Student: The target is the phosphatidylglycerol/phosphatidylinositol transfer protein from an unclassified Mortierella.

Target sequence: MKVNASFVILATAALAVVSAQTGPFTSFADCVTSPTQLTTTSFSLAPVPMCIAKPYCLTTTGTLSTAIIAGAKLAILGKYLQRVVYIDNRDLCTVLAANGTPCPVAAGPITLNMCINVKPNFWPNVPTNFQFQAVNGDGNILFCKAGKIPSFALNL

Starting nanobody: DVQLVESGGGLVHPGGSLRLSCAASGRTSSIAKMGWFRQAPGKDREFVAAINWNGGKTYYADSVQGRFTISRDNDKNSVYLQMNSLKPEDTAVYYCAAAVLLSETNTEGTYDYWGRGTQVTVSS

Here is the predicted structure of the unmutated complex.
Amino acid sequence: MKVNASFVILATAALAVVSAQTGPFTSFADCVTSPTQLTTTSFSLAPVPMCIAKPYCLTTTGTLSTAIIAGAKLAILGKYLQRVVYIDNRDLCTVLAANGTPCPVAAGPITLNMCINVKPNFWPNVPTNFQFQAVNGDGNILFCKAGKIPSFALNL
Amino acid sequence: DVQLVESGGGLVHPGGSLRLSCAASGRTSSIAKMGWFRQAPGKDREFVAAINWNGGKTYYADSVQGRFTISRDNDKNSVYLQMNSLKPEDTAVYYCAAAVLLSETNTEGTYDYWGRGTQVTVSS
């Protein structure tokens, strides 16, 4: 006669560090091959996951070959299965001014912080291929970074 | 999303001229560049011409340089392709395309939105 002890195994220790949104996302690649006006040493996004209607910040350190001037744009493009699922276009100088670095931003060593609210657009709750491109007021590319960013929490 | 509608295709004799139009609607403020591609029967789609939305810098395939002129209308979110000195080898479906990001190249993969195309036929 055998007694079966049924233990309920509670998976209480699923420590998903990614769910804590503590570390920045840094797995970016360049989306252009020619030299850009910002030569980056680091490029990061926090927090992950990104949440609808909540802020996120892009932080980059590097060297500017020329000043960032008025008319600069920041484009954010998200794709899933080759389909555009997110677009956000910002005046870069407005974003930089709100983060303590008003244009014109002088050439040389720089750290840029670009904090933006996620648009209230509907987008898939899956890892999404994002591209972040800044174009200077002179029409030249400041930077272009691409990354497959982890799934997003739904806005409830 | 961005929608693109081409017009102005048709039949024309060799040496003739034709003007294509492409109207963009929807999220047009997101457009960084617009252009034209073409596809002849049995061939891959090839780049024809492009224009940057800011600054108006233009790009042309070698095969059309000096014969075709791309332009834009700031108020109508439209681009135009003036095609002069048309040759039988210009016969193709012409597609309007738009890109959200600038790229140093003009390949199909660098464009995000496409029109349905308009037929151009150059024949005697």
């Amino acid at each position: 006669m055998k007694v079966n002890a049924s233990f309920v195994i509670l998976a209480t220790a699923a420590l998903a560090v990614v769910s804590a949104q503590t570390g920045p996302f840094t797995s970016f690649a360049d989306c252009v091959t020619s030299p850009t006006q910002l030569t980056t040493t680091s490029f990061s996004l926090a927090p992950v996951p990104m949440c609808i209607a909540k802020p996120y910040c892009l932080t980059t350190t590097g060297t500017l070959s020329t000043a960032i001037i008025a008319g600069a744009k920041l484009a954010i493009l998200g794709k899933y299965l080759q389909r555009v699922v997110y677009i956000d276009n910002r005046d870069l100088c407005t974003v930089l001014a709100a983060n303590g670095t008003p244009c014109p931003v002088a050439a040389g060593p720089i750290t840029l912080n670009m904090c933006i609210n996620v648009k209230p657009n509907f987008w898939p709750n899956v890892p999404t291929n994002f591209q972040f491109q800044a174009v200077n007021g002179d029409g030249n590319i400041l930077f272009c970074k691409a990354g497959k960013i982890p799934s997003f929490a739904l806005n409830l | 999303d961005v929608q693109l509608v081409e017009s102005g295709g048709g039949l024309v004799h060799p040496g003739g001229s034709l003007r294509l139009s492409c109207a963009a609607s929807g999220r047009t403020s997101s457009i960084a560049k617009m252009g034209w591609f073409r596809q002849a029967p049995g061939k891959d789609r090839e780049f024809v011409a492009a224009i940057n939305w800011n600054g108006g810098k233009t790009y042309y395939a070698d095969s059309v340089q000096g014969r075709f002129t791309i332009s834009r209308d700031n108020d109508k979110n439209s681009v135009y392709l003036q095609m002069n000195s048309l040759k039988p080898e210009d016969t193709a479906v012409y597609y309007c395309a738009a890109a959200v990001l600038l790229s140093e190249t003009n390949t199909e993969g660098t464009y995000d939105y496409w029109g349905r195309g308009t037929q151009v036929t150059v024949s005697s």

Tutor: Every structure and change in binding here comes from a computed prediction, not a measurement.

Student: Numbering each chain sequentially, what comes of mutating the binder's Y to H at position 113, in CDR3?

Tutor: Predicted affinity is lower, so the starting design remains the incumbent, the best so far. Y113 rests against the target's V84, while histidine finds no steady partner. The smaller, more polar ring probably covers that hydrophobic side chain less well. The binder's E104 also loses a hydrogen bond to target T33.

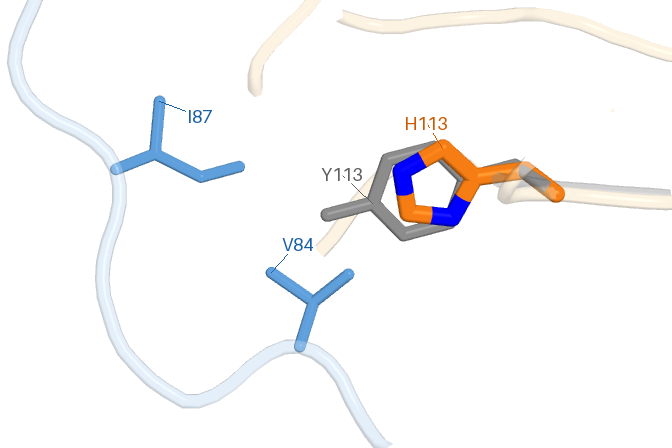
Y to H at position 113 is shown near target V84 and I87, with the old side chain gray, the new one orange and target residues blue. Each close-up shows one of several predicted models, with close polar atoms joined by dashes; the text counts only contacts that most of the models share.

Student: What about G to S at position 55, L to I at 101, E to D at 104 and D to T at 112 together?

Tutor: That ranks higher and becomes the incumbent. In CDR2, S55 gains contact with target G139. In CDR3, I101 keeps target L77 and Q133 but leaves Q131. The shorter D104 retains the hydrogen bonds to target T33 and adds one to the backbone of S34, while T112 gives up a salt bridge to target K79. The binder's S29 also gains a backbone hydrogen bond to target K73. No single mutation can take the credit.

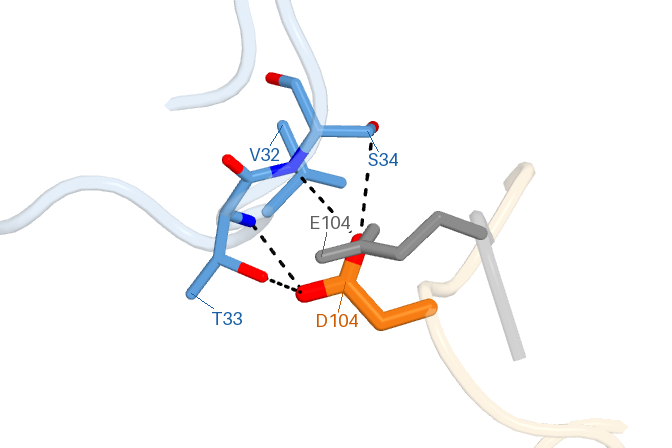
E to D at position 104 is shown with target V32, T33 and S34.

Student: And R to E at position 27, N to E at 54, S to H at 55 and V to N at 100?

Tutor: The variant scores far below the incumbent. It cannot be placed reliably, so its contacts are unknown. The binder's V100 lies against target L77 in the incumbent, and polar asparagine may suit that spot poorly, but the other mutations could matter as much.

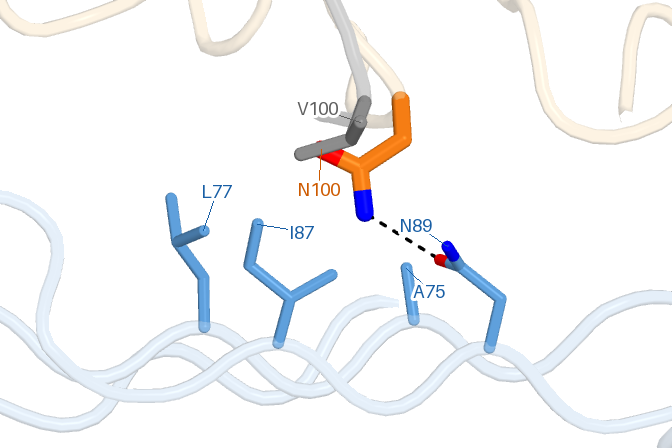
V to N at position 100 is shown with target A75, L77, I87 and N89.

Student: How does N to G at position 54 fare alone?

Tutor: It is predicted to strengthen binding and is carried forward. This CDR2 asparagine only grazes target G71, K73, N136 and G139, and glycine just brushes D138 and G139. The contacts don't explain the gain, though glycine's flexibility may help the loop settle.

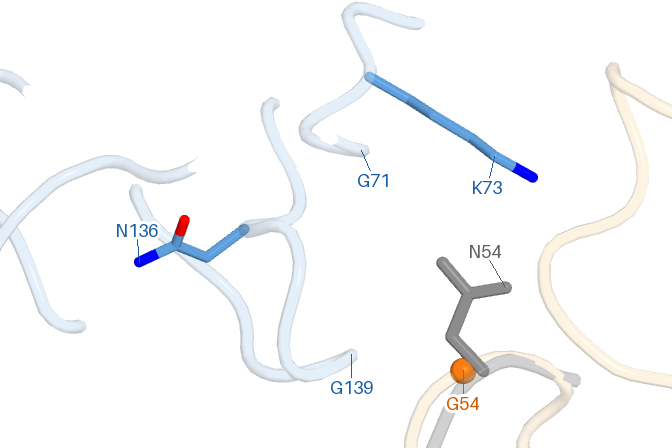
N to G at position 54 is shown with target G71, K73, N136 and G139.

Student: What follows from K to R at position 57 with T to D at 112?

Tutor: The pair ranks lower and is dropped. Neither residue at 57 has a steady target contact. D112 restores the salt bridge to target K79, but the binder's S29 and N52 lose their hydrogen bonds to target K73 and G139. An attractive charge pair can evidently come with losses elsewhere.

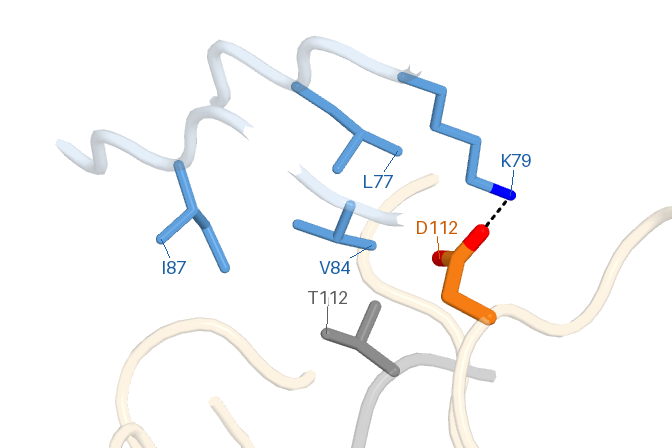
T to D at position 112 is shown with target L77, K79, V84 and I87.

Student: What does D to R at position 104 do?

Tutor: It is predicted to be very damaging. The binder's D104 nestles against target V32 and T33 and hydrogen-bonds to T33, including its backbone. Arginine merely skims T33, and the binder's S55 and V100 lose their contacts too. This target loop seems to favor a short hydrogen-bond acceptor over a long, positively charged donor.

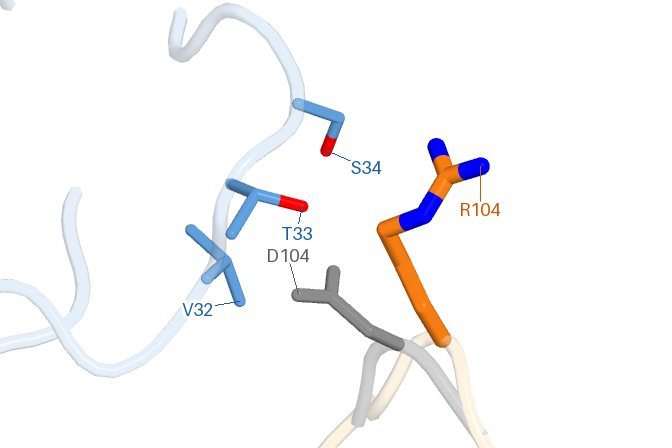
D to R at position 104 is shown with target V32, T33 and S34.

Student: And D to W at position 104?

Tutor: Predicted affinity is again far lower, with no dependable placement of the binder. Tryptophan is bulky and lacks aspartate's acceptor oxygens, so it probably cannot reproduce the bonds to target T33. Since it is neutral, positive charge is unlikely to be the only difficulty here.

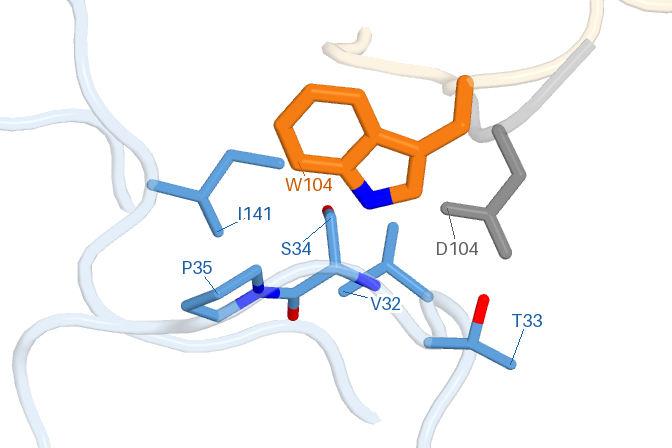
D to W at position 104 is laid onto the incumbent's pose beside target V32, T33, S34, P35 and I141.

Student: In CDR1, how does S to R at position 30 compare?

Tutor: It scores below the incumbent. Serine touches target N89, and arginine adds I87 but comes close to the target's positive K119. Repulsion may outweigh the extra packing. The binder also loses contacts with target L77, V135 and G139.

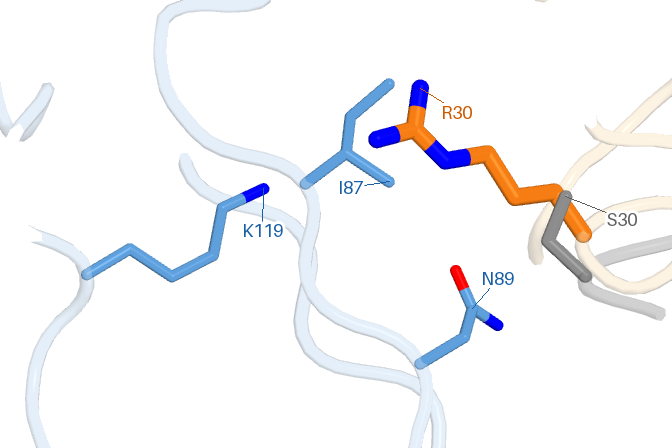
S to R at position 30 is shown with target I87, N89 and K119.

Student: The next round pairs G to N at position 54 with L to T at 102. What happens?

Tutor: It is predicted to weaken binding greatly, and no reliable complex emerges. The incumbent's L102 makes a backbone hydrogen bond to target Q133 and lies against V135 and I141. Smaller, polar threonine probably covers that hydrophobic patch poorly, although this round also undoes the favorable glycine at 54.

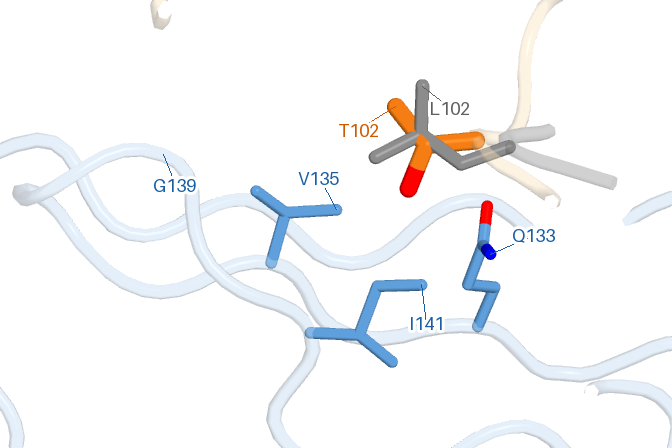
L to T at position 102 is shown with target Q133, V135, G139 and I141.

Student: What about D to P at position 104 with Y to K at 113?

Tutor: That ranks far lower, and its binding geometry is uncertain. Proline restricts the backbone and has no side-chain acceptor for target T33. The incumbent's Y113 only grazes target I87, so losing aspartate is the likelier cause, though the two are not separated.

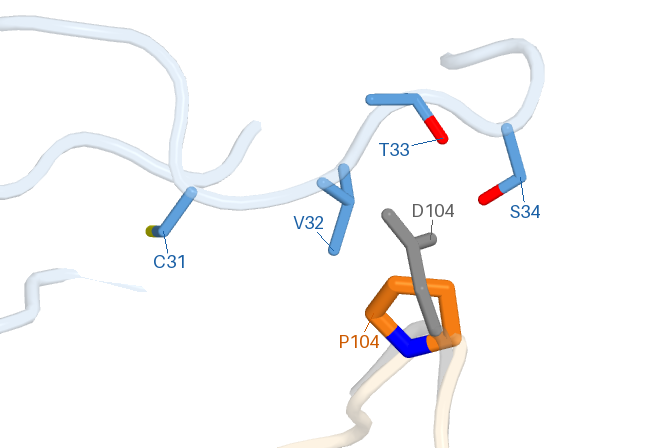
D to P at position 104 is laid onto the incumbent's pose beside target C31, V32, T33 and S34.

Student: And G to D at position 54 with S to N at 55?

Tutor: Predicted affinity is lower. D54 gains a salt bridge to target K73, but N55 only brushes target D138, G139 and N140, where serine sits against G139. Looser packing or the loss of glycine's flexibility might outweigh the new charge pair.

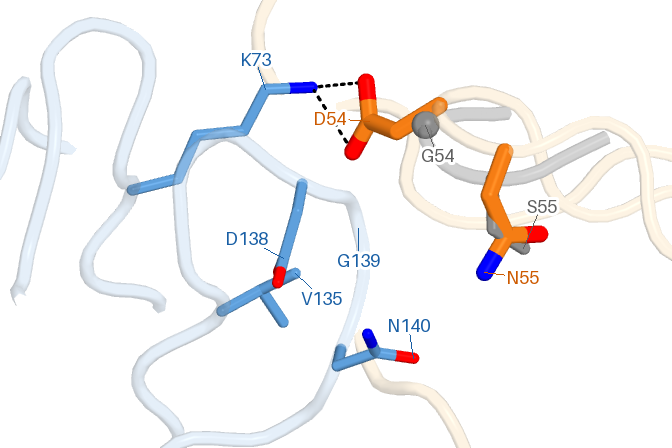
S to N at position 55 and G to D at 54 are shown with target K73, V135, D138, G139 and N140.

Student: The next round has R to N at position 27 and L to W at 102. How does it fare?

Tutor: It is predicted to be very damaging, and the binder has no trustworthy placement. The incumbent's R27 hardly reaches target N89, whereas its L102 sits against target V135 and I141. Tryptophan may be too large there, though its effect is not isolated.

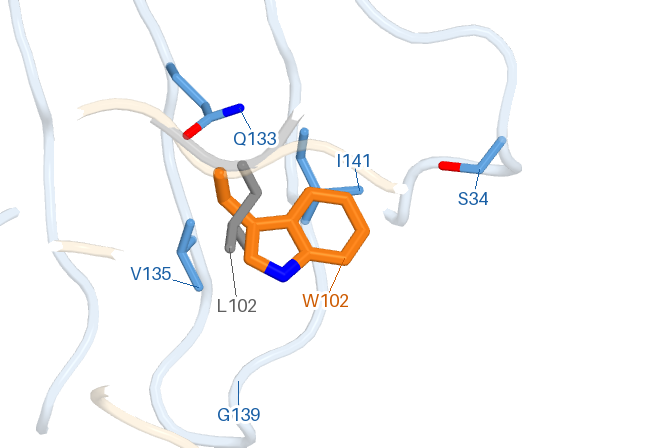
L to W at position 102 is shown with target S34, Q133, V135, G139 and I141.

Student: How about S to N at position 29, N to L at 52, G to L at 54 and L to I at 102?

Tutor: The combination scores below the incumbent. N29 and I102 preserve the backbone hydrogen bonds to target K73 and Q133, and L54 gains packing against target G139. However, nonpolar L52 loses asparagine's hydrogen bond to that glycine's backbone, and I102 keeps target I141 but not V135. Which mutation is responsible is unclear.

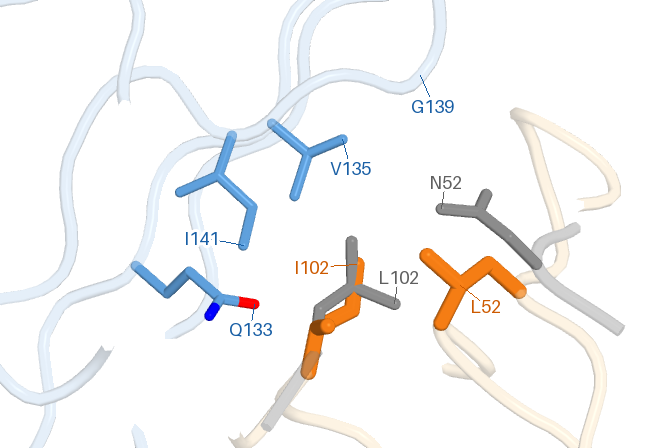
L to I at position 102 and N to L at 52 are shown with target Q133, V135, G139 and I141.

Student: What does I to S at position 101 do?

Tutor: It ranks far lower, leaving the complex uncertain. Isoleucine lies against the target's strand residues L77 and Q133, and small, polar serine probably cannot replace that packing.

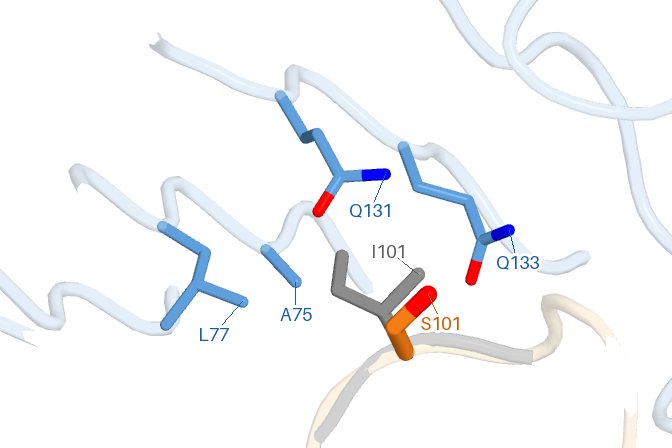
I to S at position 101 is laid onto the incumbent's pose beside target A75, L77, Q131 and Q133.

Student: And R to W at position 27 with K to R at 33?

Tutor: Predicted affinity is higher, and both are kept. Where arginine grazes target N89, W27 spreads across I87, D88 and N89. Binder position 33 has no steady contact either way, so the broad ring is a plausible but unproven cause. The gain comes despite lost contacts between the binder's N52 and L102 and target G139 and V135, respectively.

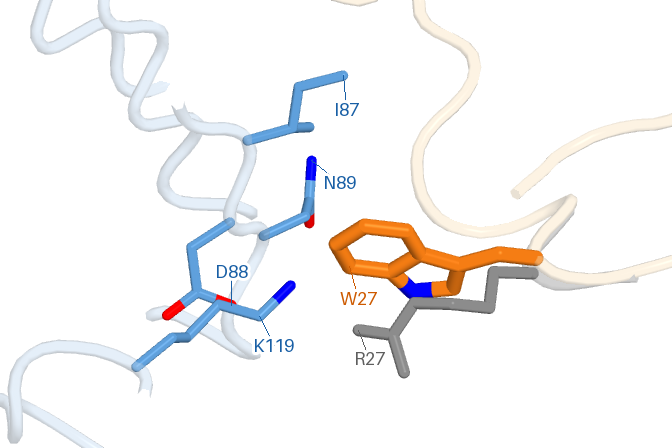
R to W at position 27 is shown with target I87, D88, N89 and K119.

Student: What about W to Y at position 27 with L to I at 102?

Tutor: The pair is predicted to be tolerated, ranking about the same, so the incumbent stays. Y27 trades tryptophan's packing for a hydrogen bond to the backbone of target N89. I102 keeps leucine's contacts with target Q133 and I141, and the binder's T112 gains target V84.

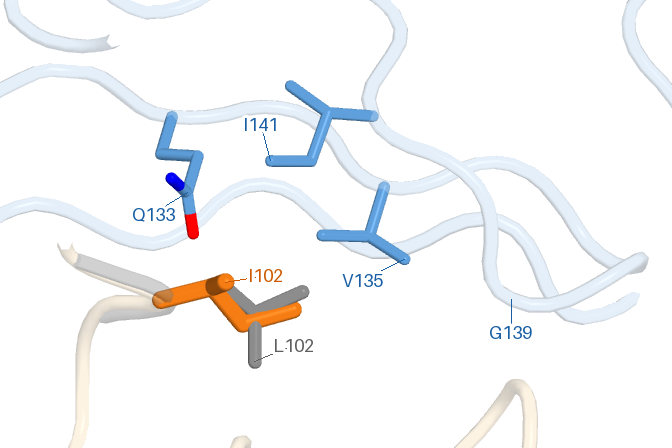
L to I at position 102 is shown with target Q133, V135, G139 and I141.

Student: Which design is best overall?

Tutor: The incumbent, carrying W27, R33, G54, S55, I101, D104 and T112, ranks far above the start and has a confidently predicted interface: DVQLVESGGGLVHPGGSLRLSCAASGWTSSIARMGWFRQAPGKDREFVAAINWGSGKTYYADSVQGRFTISRDNDKNSVYLQMNSLKPEDTAVYYCAAAVILSDTNTEGTYTYWGRGTQVTVSS

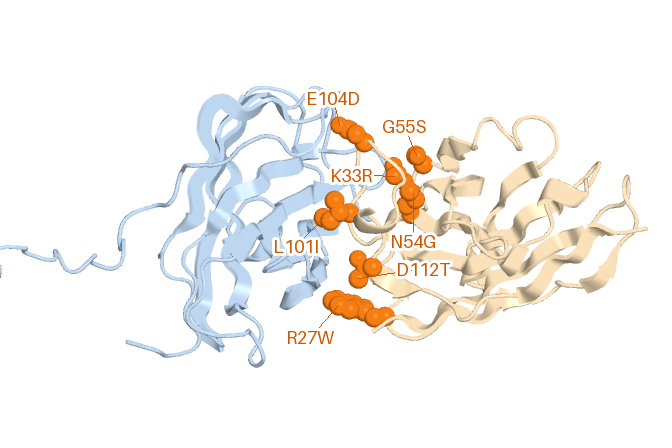
The final complex has the target pale blue and the binder pale orange, with side chains that differ from the start as orange spheres.

Student: What does this target want from a binder?

Tutor: The predictions favor aliphatic side chains at binder positions 100 to 102, against target A75, L77, Q133 and I141, followed by a short acceptor, aspartate, at 104 for target T33. Around these they favor an aromatic residue at 27, small residues at 30 and 55, and glycine at 54. They disfavor serine at 101, arginine or tryptophan at 104, and arginine at 30 near target K119. Judging from combined mutations, polar residues at 100 or 102, tryptophan at 102 and proline at 104 also look risky, and an added salt bridge is no assurance of higher predicted affinity.